User: The target is a regulatory protein from Enterobacteriaceae.

Target sequence: MTNQIYTFPTSGNARPKHVAHFLGVHISTVWRYVQRPDFPQPQTLSDGVTVFDAAEVRQWNEQRLSQKPQGDTKGVRLAKIRAEKRKQRQQQEAEHA

Starting minibinder: SMSFEELLRELLANKNDPVKKERAARILHAHIRKHGVLDEFFDLLEGLESDADQDAFYWFIKKYKELEAEANQ

Computed backbone of the complex, before any changes:
């Protein structure tokens, strides 16, 4: 019997740690990604076990790898988005006061 | 008063006790809401690697949304 190397599934359930491994990030980054509306949302099975849909995670990863913005780097776009969200939060807090 | 890390550890320590888990979740929610620092909370997760802690954490994320809806009513 040869040693079996874990391969992220093409379909079915994937545990958060295996999603992190597949995406090449720390587990905390996976949870930050979950806060984004475009990232696959996990489900809780009847015994409280948290899983992601592996096919959705693969699809999301392919979409992010295929994005090549013209004129702007990916980091610049993310900084602009974060700056805009921070501005909106400050505006909402001022209106609430 | 308890830090974010102490409150998270209290939640995780009581994950199998529904009454204590609920109480801990409400305290943690109030702390995050008062201080407005959810990103610091995610930074603390870098030290939580067990599958059981991840399951309890996602339970809390769903609970947090429920408590936010309750508070905003």
């Amino acid at each position: 019997m040869t040693n079996q190397i874990y391969t992220f599934p093409t379909s079915g359930n994937a545990r958060p740690k295996h999603v992190a491994h597949f995406l090449g990030v720390h587990i905390s980054t996976v949870w930050r990604y979950v806060q984004r509306p475009d990232f696959p949302q996990p489900q809780t099975l009847s015994d409280g076990v948290t899983v992601f849909d592996a096919a959705e995670v693969r699809q999301w990863n392919e979409q992010r790898l295929s994005q090549k913005p013209q004129g702007d780097t990916k980091g610049v776009r993310l900084a602009k988005i974060r700056a805009e969200k921070r501005k909106q939060r400050q505006q909402q807090e001022a209106e609430h006061a | 008063s308890m830090s974010f890390e102490e409150l998270l550890r209290e939640l995780l320590a009581n994950k199998n006790d529904p009454v204590k888990k609920e109480r801990a979740a409400r305290i943690l929610h109030a702390h995050i809401r008062k201080h407005g620092v959810l990103d610091e909370f995610f930074d603390l997760l870098e030290g939580l690697e067990s599958d059981a802690d991840q399951d309890a954490f996602y339970w809390f994320i769903k609970k947090y949304k429920e408590l936010e809806a309750e508070a905003n009513q």

All structures and binding effects here are computational predictions, not laboratory measurements.

True or false: with Asp55Trp, the binder is predicted to bind less well than the starting design.

Expert: True, predicted binding is weaker. Asp55, on binder helix 4, forms a salt bridge with target Arg15, touches Val49 and hydrogen-bonds to Thr50. Bulky, neutral tryptophan probably cannot replace that carboxylate, and the variant has no reliable placement. The starting sequence remains the working design.

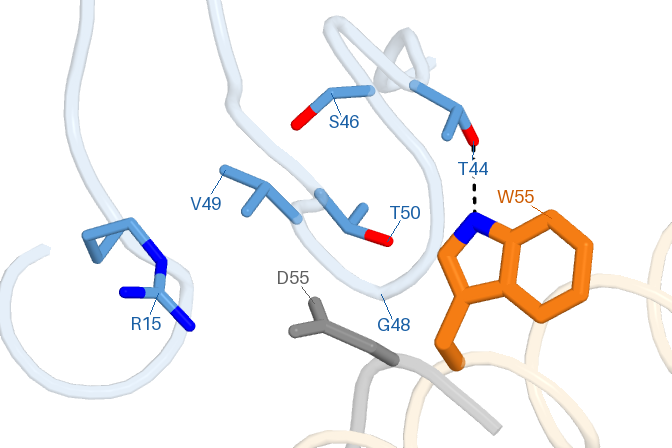
Asp55Trp is shown with the old side chain gray, the new one orange and target residues, including Arg15, Val49 and Thr50, blue. The close-ups each come from a single predicted structure, whose polar contacts are dashed; some don't hold up in repeat predictions, and the text doesn't count them.

User: Is the Asp51Lys+Gln54Ile variant likely to gain or lose affinity?

Expert: It is predicted to lose affinity. On binder helix 4, Asp51 pairs with target Lys17 beside Arg15, while Gln54 touches target Ile27 and hydrogen-bonds to Trp31. The variant's pose is uncertain. Lysine may repel the basic patch and isoleucine cannot make a side-chain hydrogen bond, so either could be responsible.

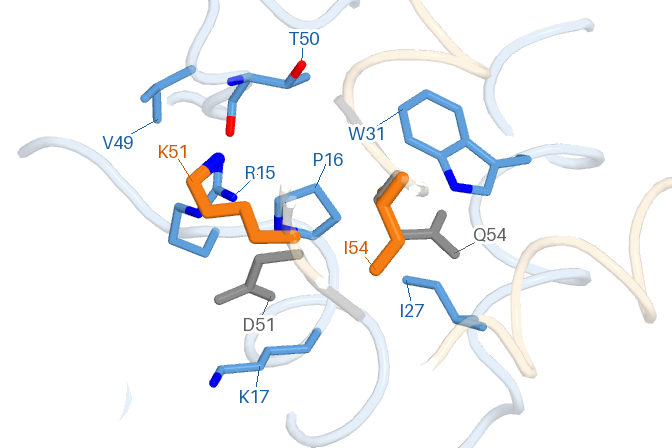
Asp51Lys+Gln54Ile is overlaid on the earlier pose near target Arg15, Lys17, Ile27 and Trp31.

User: Can Phe57Val+Tyr58Asn be regarded as beneficial?

Expert: Yes, the predicted benefit is large, and this becomes the working design. Both helix 4 positions still touch target Trp31. Asn58 also stays against target Pro42 and Thr50, trading tyrosine's hydrogen bond to the Pro42 backbone for bonds to Thr44 and Thr50. Binder Gln54 now reaches target Pro16. Smaller side chains may seat the helix better, though neither substitution can be credited alone.

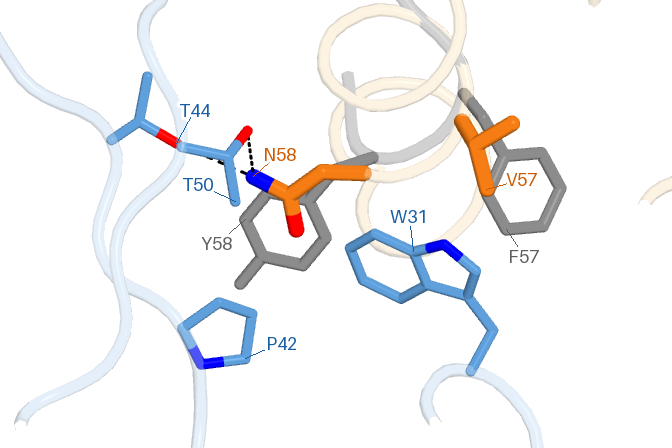
Phe57Val+Tyr58Asn is shown with target Trp31, Pro42, Thr44 and Thr50.

User: Should Asp43Arg+Glu46Leu be considered a gain-of-binding variant?

Expert: No, predicted binding falls sharply. On binder helix 3, Asp43 forms a salt bridge with target Arg32, which arginine only grazes. Leu46 keeps glutamate's contact with target His26 and adds Ser28, while binder Asn58 loses target Pro42. The broken charge pair is a plausible cause, but it is not isolated.

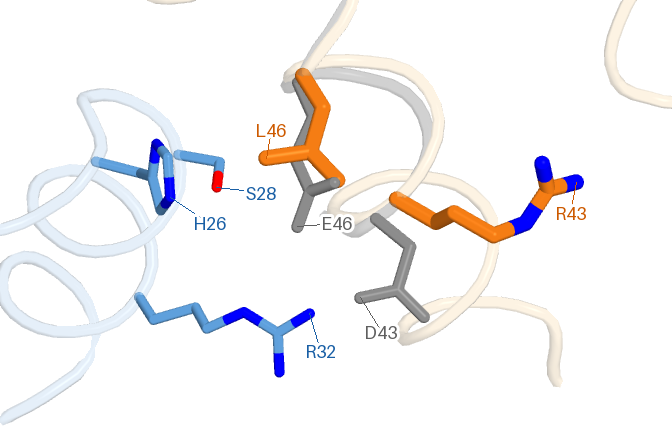
Asp43Arg+Glu46Leu is shown with target His26, Ser28 and Arg32.

User: True or false: with Ile61Ala, the binder no longer binds as well as the working design.

Expert: True, it is predicted to bind far less well. Ile61, on binder helix 4, rests against target Trp31, and with alanine no dependable complex emerges. In this arrangement, the longer side chain seems needed to support the indole ring.

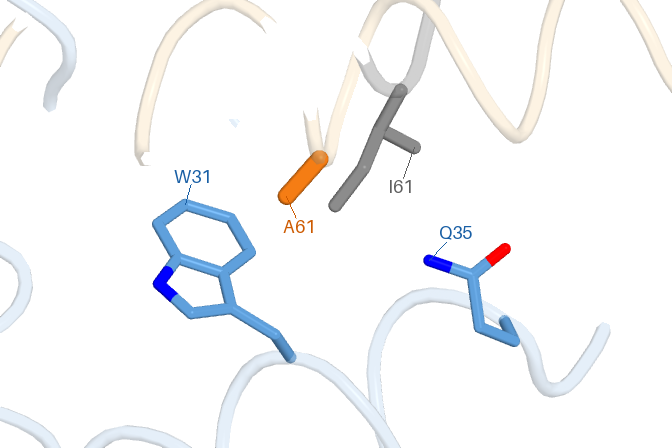
Ile61Ala is shown with target Trp31 and Gln35.

User: Assess whether Asn58Leu is likely to gain or lose affinity.

Expert: A large loss is predicted. Leucine cannot reproduce asparagine's hydrogen bonds to target Thr44 and Thr50, and the binder finds no settled position. Its forked, nonpolar end may also fit this partly polar site poorly.

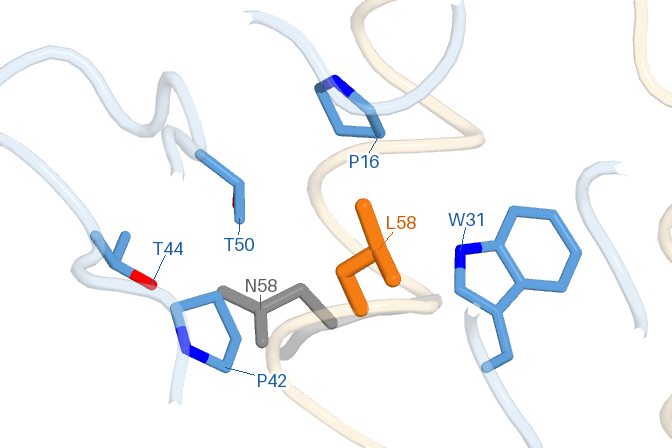
Asn58Leu is shown with target Trp31, Pro42, Thr44 and Thr50.

User: Is Glu46Tyr beneficial for engaging the target?

Expert: No, it is predicted to be detrimental. Glutamate touches target His26. Tyrosine keeps that contact, adds a hydrogen bond to it through the binder backbone and reaches target Ser28. These contacts do not explain the decline, although losing negative charge near a basic surface might.

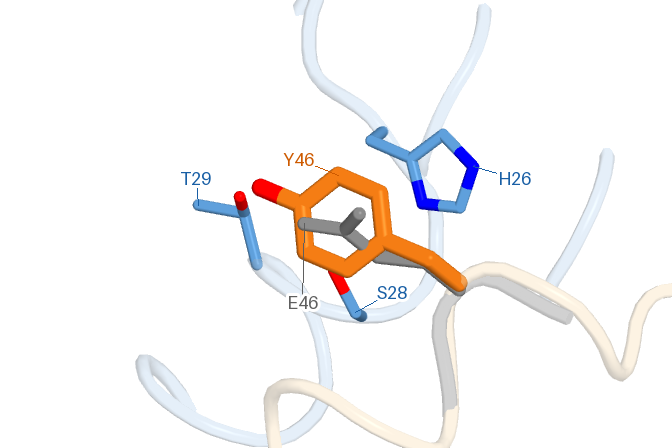
Glu46Tyr is shown with target His26, Ser28 and Thr29.

User: Does Leu45Ala count as a gain-of-binding variant?

Expert: No, modelled binding drops steeply. Leu45, on binder helix 3, lies against target Ser28 and Trp31, whereas alanine makes no lasting contact. Binder Gln54 also loses target Pro16. The shorter side chain probably leaves the Trp31 ring less well covered.

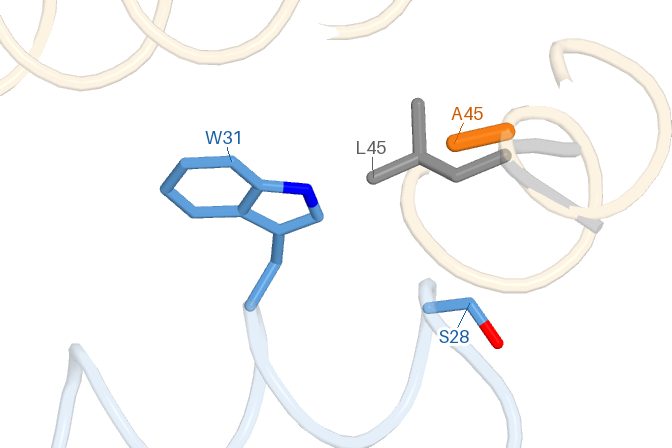
Leu45Ala is shown with target Ser28 and Trp31.

User: True or false: Asp51Gly binds less well than the working design.

Expert: True, by a wide predicted margin, and its placement is unreliable. Glycine removes the side chain that pairs with target Lys17 and touches Arg15, and may also loosen binder helix 4. Like the earlier lysine variant, this suggests an acid belongs here.

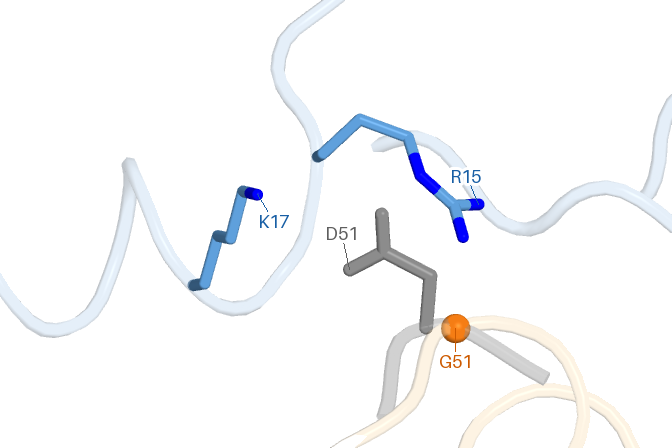
Asp51Gly is overlaid on the earlier pose beside target Arg15 and Lys17.

User: Would Leu45Ala+Asn58Ala be expected to gain or lose affinity?

Expert: It is expected to lose affinity. Binder position 45 again lets go of target Ser28 and Trp31. Ala58 touches target Trp31 and Thr50 but lacks asparagine's hydrogen bonds and Pro42 contact. Binder Glu46 gains a hydrogen bond to target His26 and contact with Ser28, perhaps explaining why the loss is milder than with Leu45Ala alone.

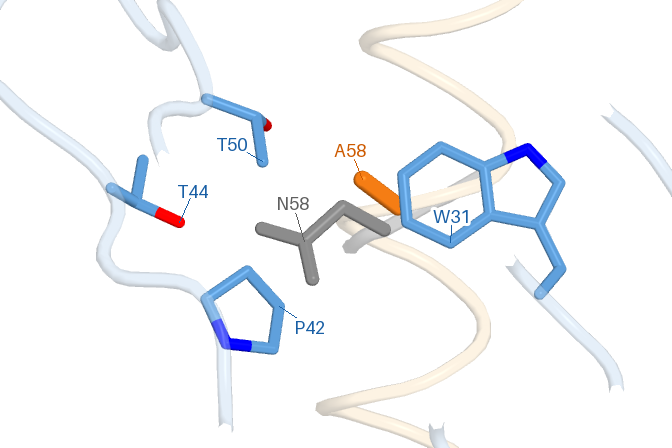
The Asn58Ala substitution is shown with target Trp31, Pro42, Thr44 and Thr50.

User: Can Asn58Thr be regarded as beneficial?

Expert: Yes, predicted binding improves, and this becomes the working design. The pose shifts: threonine hydrogen-bonds to target Trp31 instead of Thr44 and Thr50, still touches Pro42 and Thr50, and adds Pro16 and Phe52. Its hydroxyl and methyl seem to suit this mixed pocket. Binder Ile61 gains target Val34 and Gln35, while binder Leu45 loses target Ser28, and binder Gln54 now touches target Trp31 without a hydrogen bond.

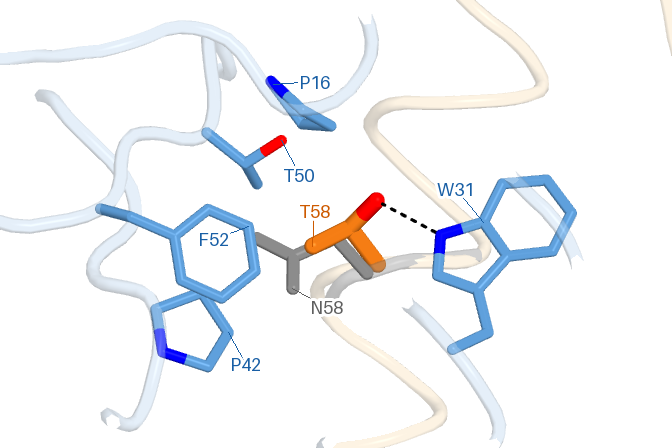
Asn58Thr is shown with the old binder overlaid on the new pose, near target Pro16, Trp31, Pro42, Thr50 and Phe52.

User: Should Gln54Trp be considered a gain-of-binding variant?

Expert: No, it loses heavily in predicted binding. Binder Gln54 fits against target Ile27 and Trp31, and tryptophan yields no convincing complex. The rigid double ring is probably too large for that space.

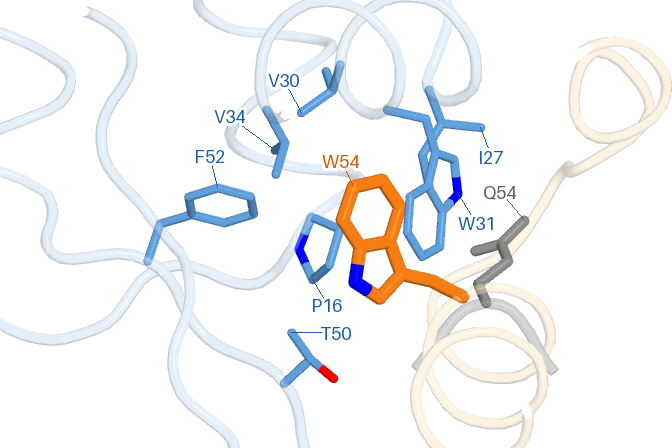
Gln54Trp is shown with target residues including Pro16, Ile27, Trp31 and Phe52.

User: True or false: with Ala71Leu, the binder no longer binds as well.

Expert: False, it is predicted to bind about as well. Neither side chain makes a persistent target contact from this far end of binder helix 4. The substitution is not carried forward.

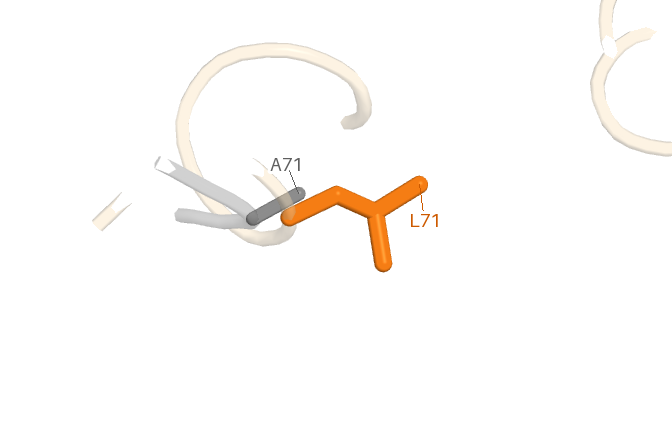
Ala71Leu is shown with no target residue close enough to draw.

User: Assess whether Phe42Trp+Leu45Tyr is likely to gain or lose affinity.

Expert: It is predicted to lose a great deal. On binder helix 3, Phe42 lies against target Trp31, Arg32 and Gln35, and Leu45 meets the same tryptophan. The variant cannot be placed with confidence. Larger rings may crowd the target helix, though their separate effects are unknown.

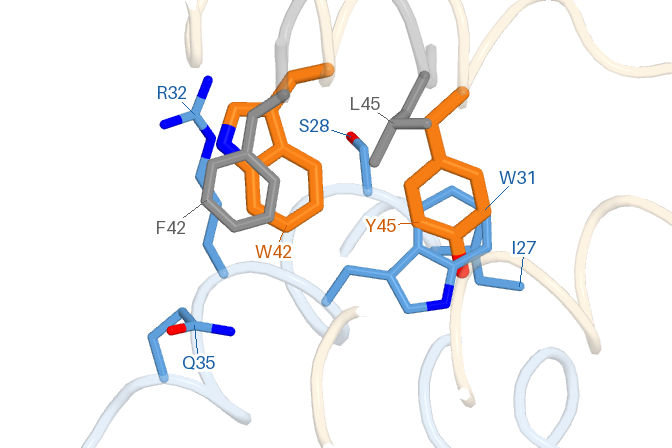
Phe42Trp+Leu45Tyr is overlaid on the earlier pose near target Ser28, Trp31, Arg32 and Gln35.

User: Is Asp39Pro beneficial for engaging the target?

Expert: No, it is strongly detrimental in the prediction, leaving no trustworthy pose. Binder Asp39 forms a salt bridge with target Arg32. Proline removes the charge and, lacking a backbone amide hydrogen, may also distort helix 3.

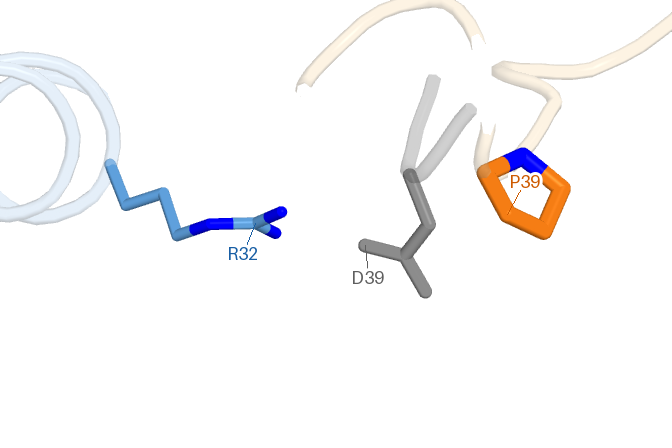
Asp39Pro is overlaid on the earlier pose beside target Arg32.

User: On the current working design, should Ile61Ala be considered a gain-of-binding variant?

Expert: Yes, the predicted gain is large, and it becomes the working design. Alanine keeps isoleucine's contacts with target Trp31 and Val34 and its backbone hydrogen bond to Gln35. Binder Leu38 replaces Phe42 against target Gln35, binder Glu46 hydrogen-bonds to target Ser28, and binder Asp39 touches target Arg32 without its salt bridge.

The same substitution is strongly unfavorable alongside binder Asn58. The pose shift with Thr58 plausibly brings position 61 close enough for a methyl group to fit better.

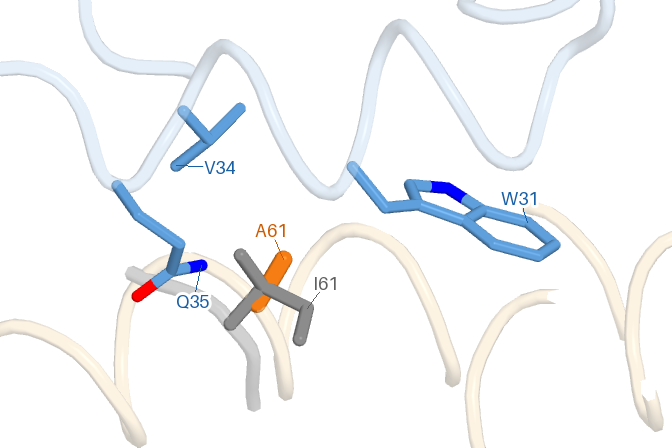
Ile61Ala is shown with target Trp31, Val34 and Gln35.

User: True or false: Lys62Ser binds less well than the working design.

Expert: False, predicted binding is about the same. On binder helix 4, both residues touch target Pro42, but serine hydrogen-bonds to target Gln41 instead of the Pro42 backbone. That may offset the losses, which include binder Glu46's contact with target His26 and binder Lys65's hydrogen bond to target Val34. The working design keeps Lys62.

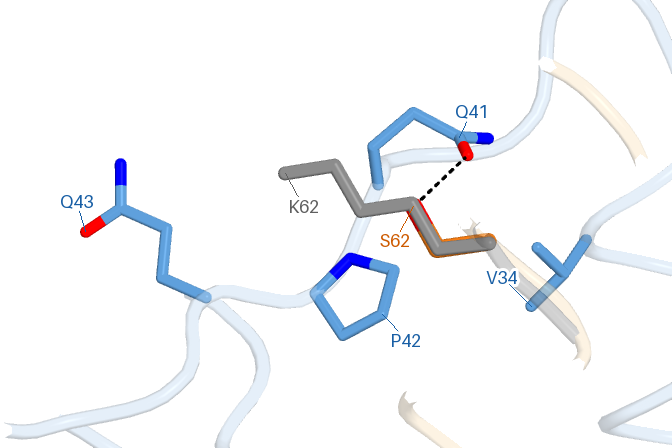
Lys62Ser is shown with target Val34, Gln41, Pro42 and Gln43.

User: Is Leu45Glu likely to gain or lose affinity?

Expert: A large loss is expected. Glutamate gives up leucine's contact with target Trp31, probably because burying a carboxylate against the ring is costly. Binder Leu48 now meets that ring, but binder Leu38 and Glu46 lose their target contacts.

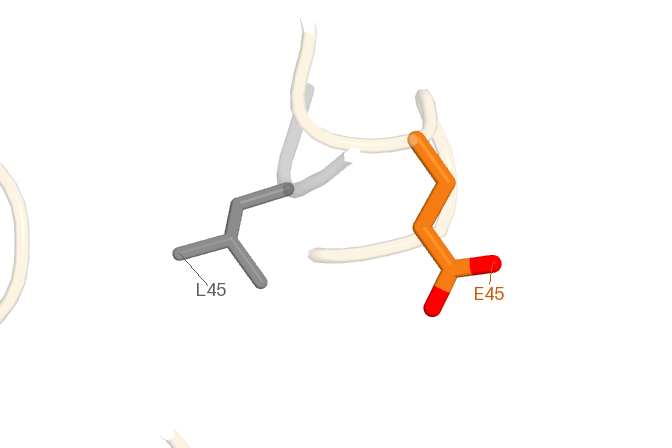
Leu45Glu is shown with the old binder overlaid on the new pose and no target residue near enough to draw.

User: Can Asp39Ala+Glu46Arg be regarded as beneficial?

Expert: No, it is predicted to be detrimental. Ala39 loses aspartate's contact with target Arg32. Arg46 keeps the hydrogen bond to target Ser28 but brings positive charge near Arg32, whose salt bridge with binder Asp43 disappears. Poorer charge complementarity is a likely cause, and either substitution could contribute.

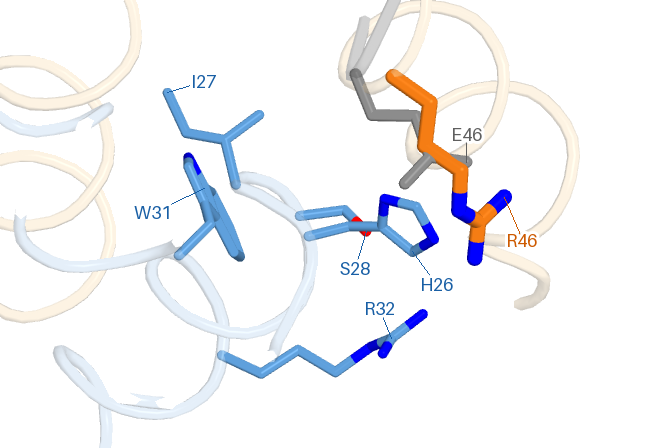
The Glu46Arg substitution is shown with target His26, Ser28, Trp31 and Arg32.

User: Which design ranks best overall?

Expert: The one carrying Phe57Val+Tyr58Thr+Ile61Ala, which has a confidently modelled interface and is predicted to bind far better than the start.

Final sequence: SMSFEELLRELLANKNDPVKKERAARILHAHIRKHGVLDEFFDLLEGLESDADQDAVTWFAKKYKELEAEANQ

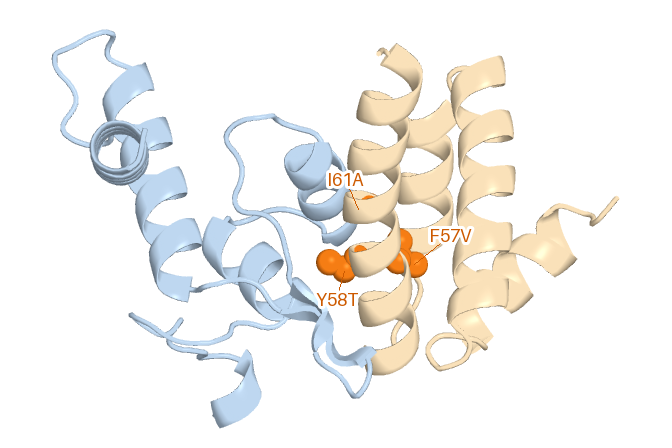
The final complex is shown with the target pale blue, the binder pale orange and side chains that differ from the start as orange spheres.

User: What does this target want from a binder?

Expert: The predictions favor a close-fitting, mostly nonpolar surface around target Trp31, built from Phe42 and Leu45 on binder helix 3 and compact Val57, Thr58 and Ala61 on helix 4. Thr58 supplies both packing and a hydrogen bond, and Ala61 is favored only once it is present. Binder Gln54 is best retained against target Ile27.

Around that core, they favor acids: binder Asp55 for target Arg15 and Thr50, Asp51 for target Lys17, Asp39 and Asp43 for target Arg32, and Glu46 for target His26 and Ser28. Binder position 62 tolerates serine, and 71 tolerates leucine.

They disfavor variants that remove or reverse those negative charges, put proline at binder position 39, shorten or charge Leu45, place leucine at 58, or bring larger rings to 54 or to 42 and 45 together.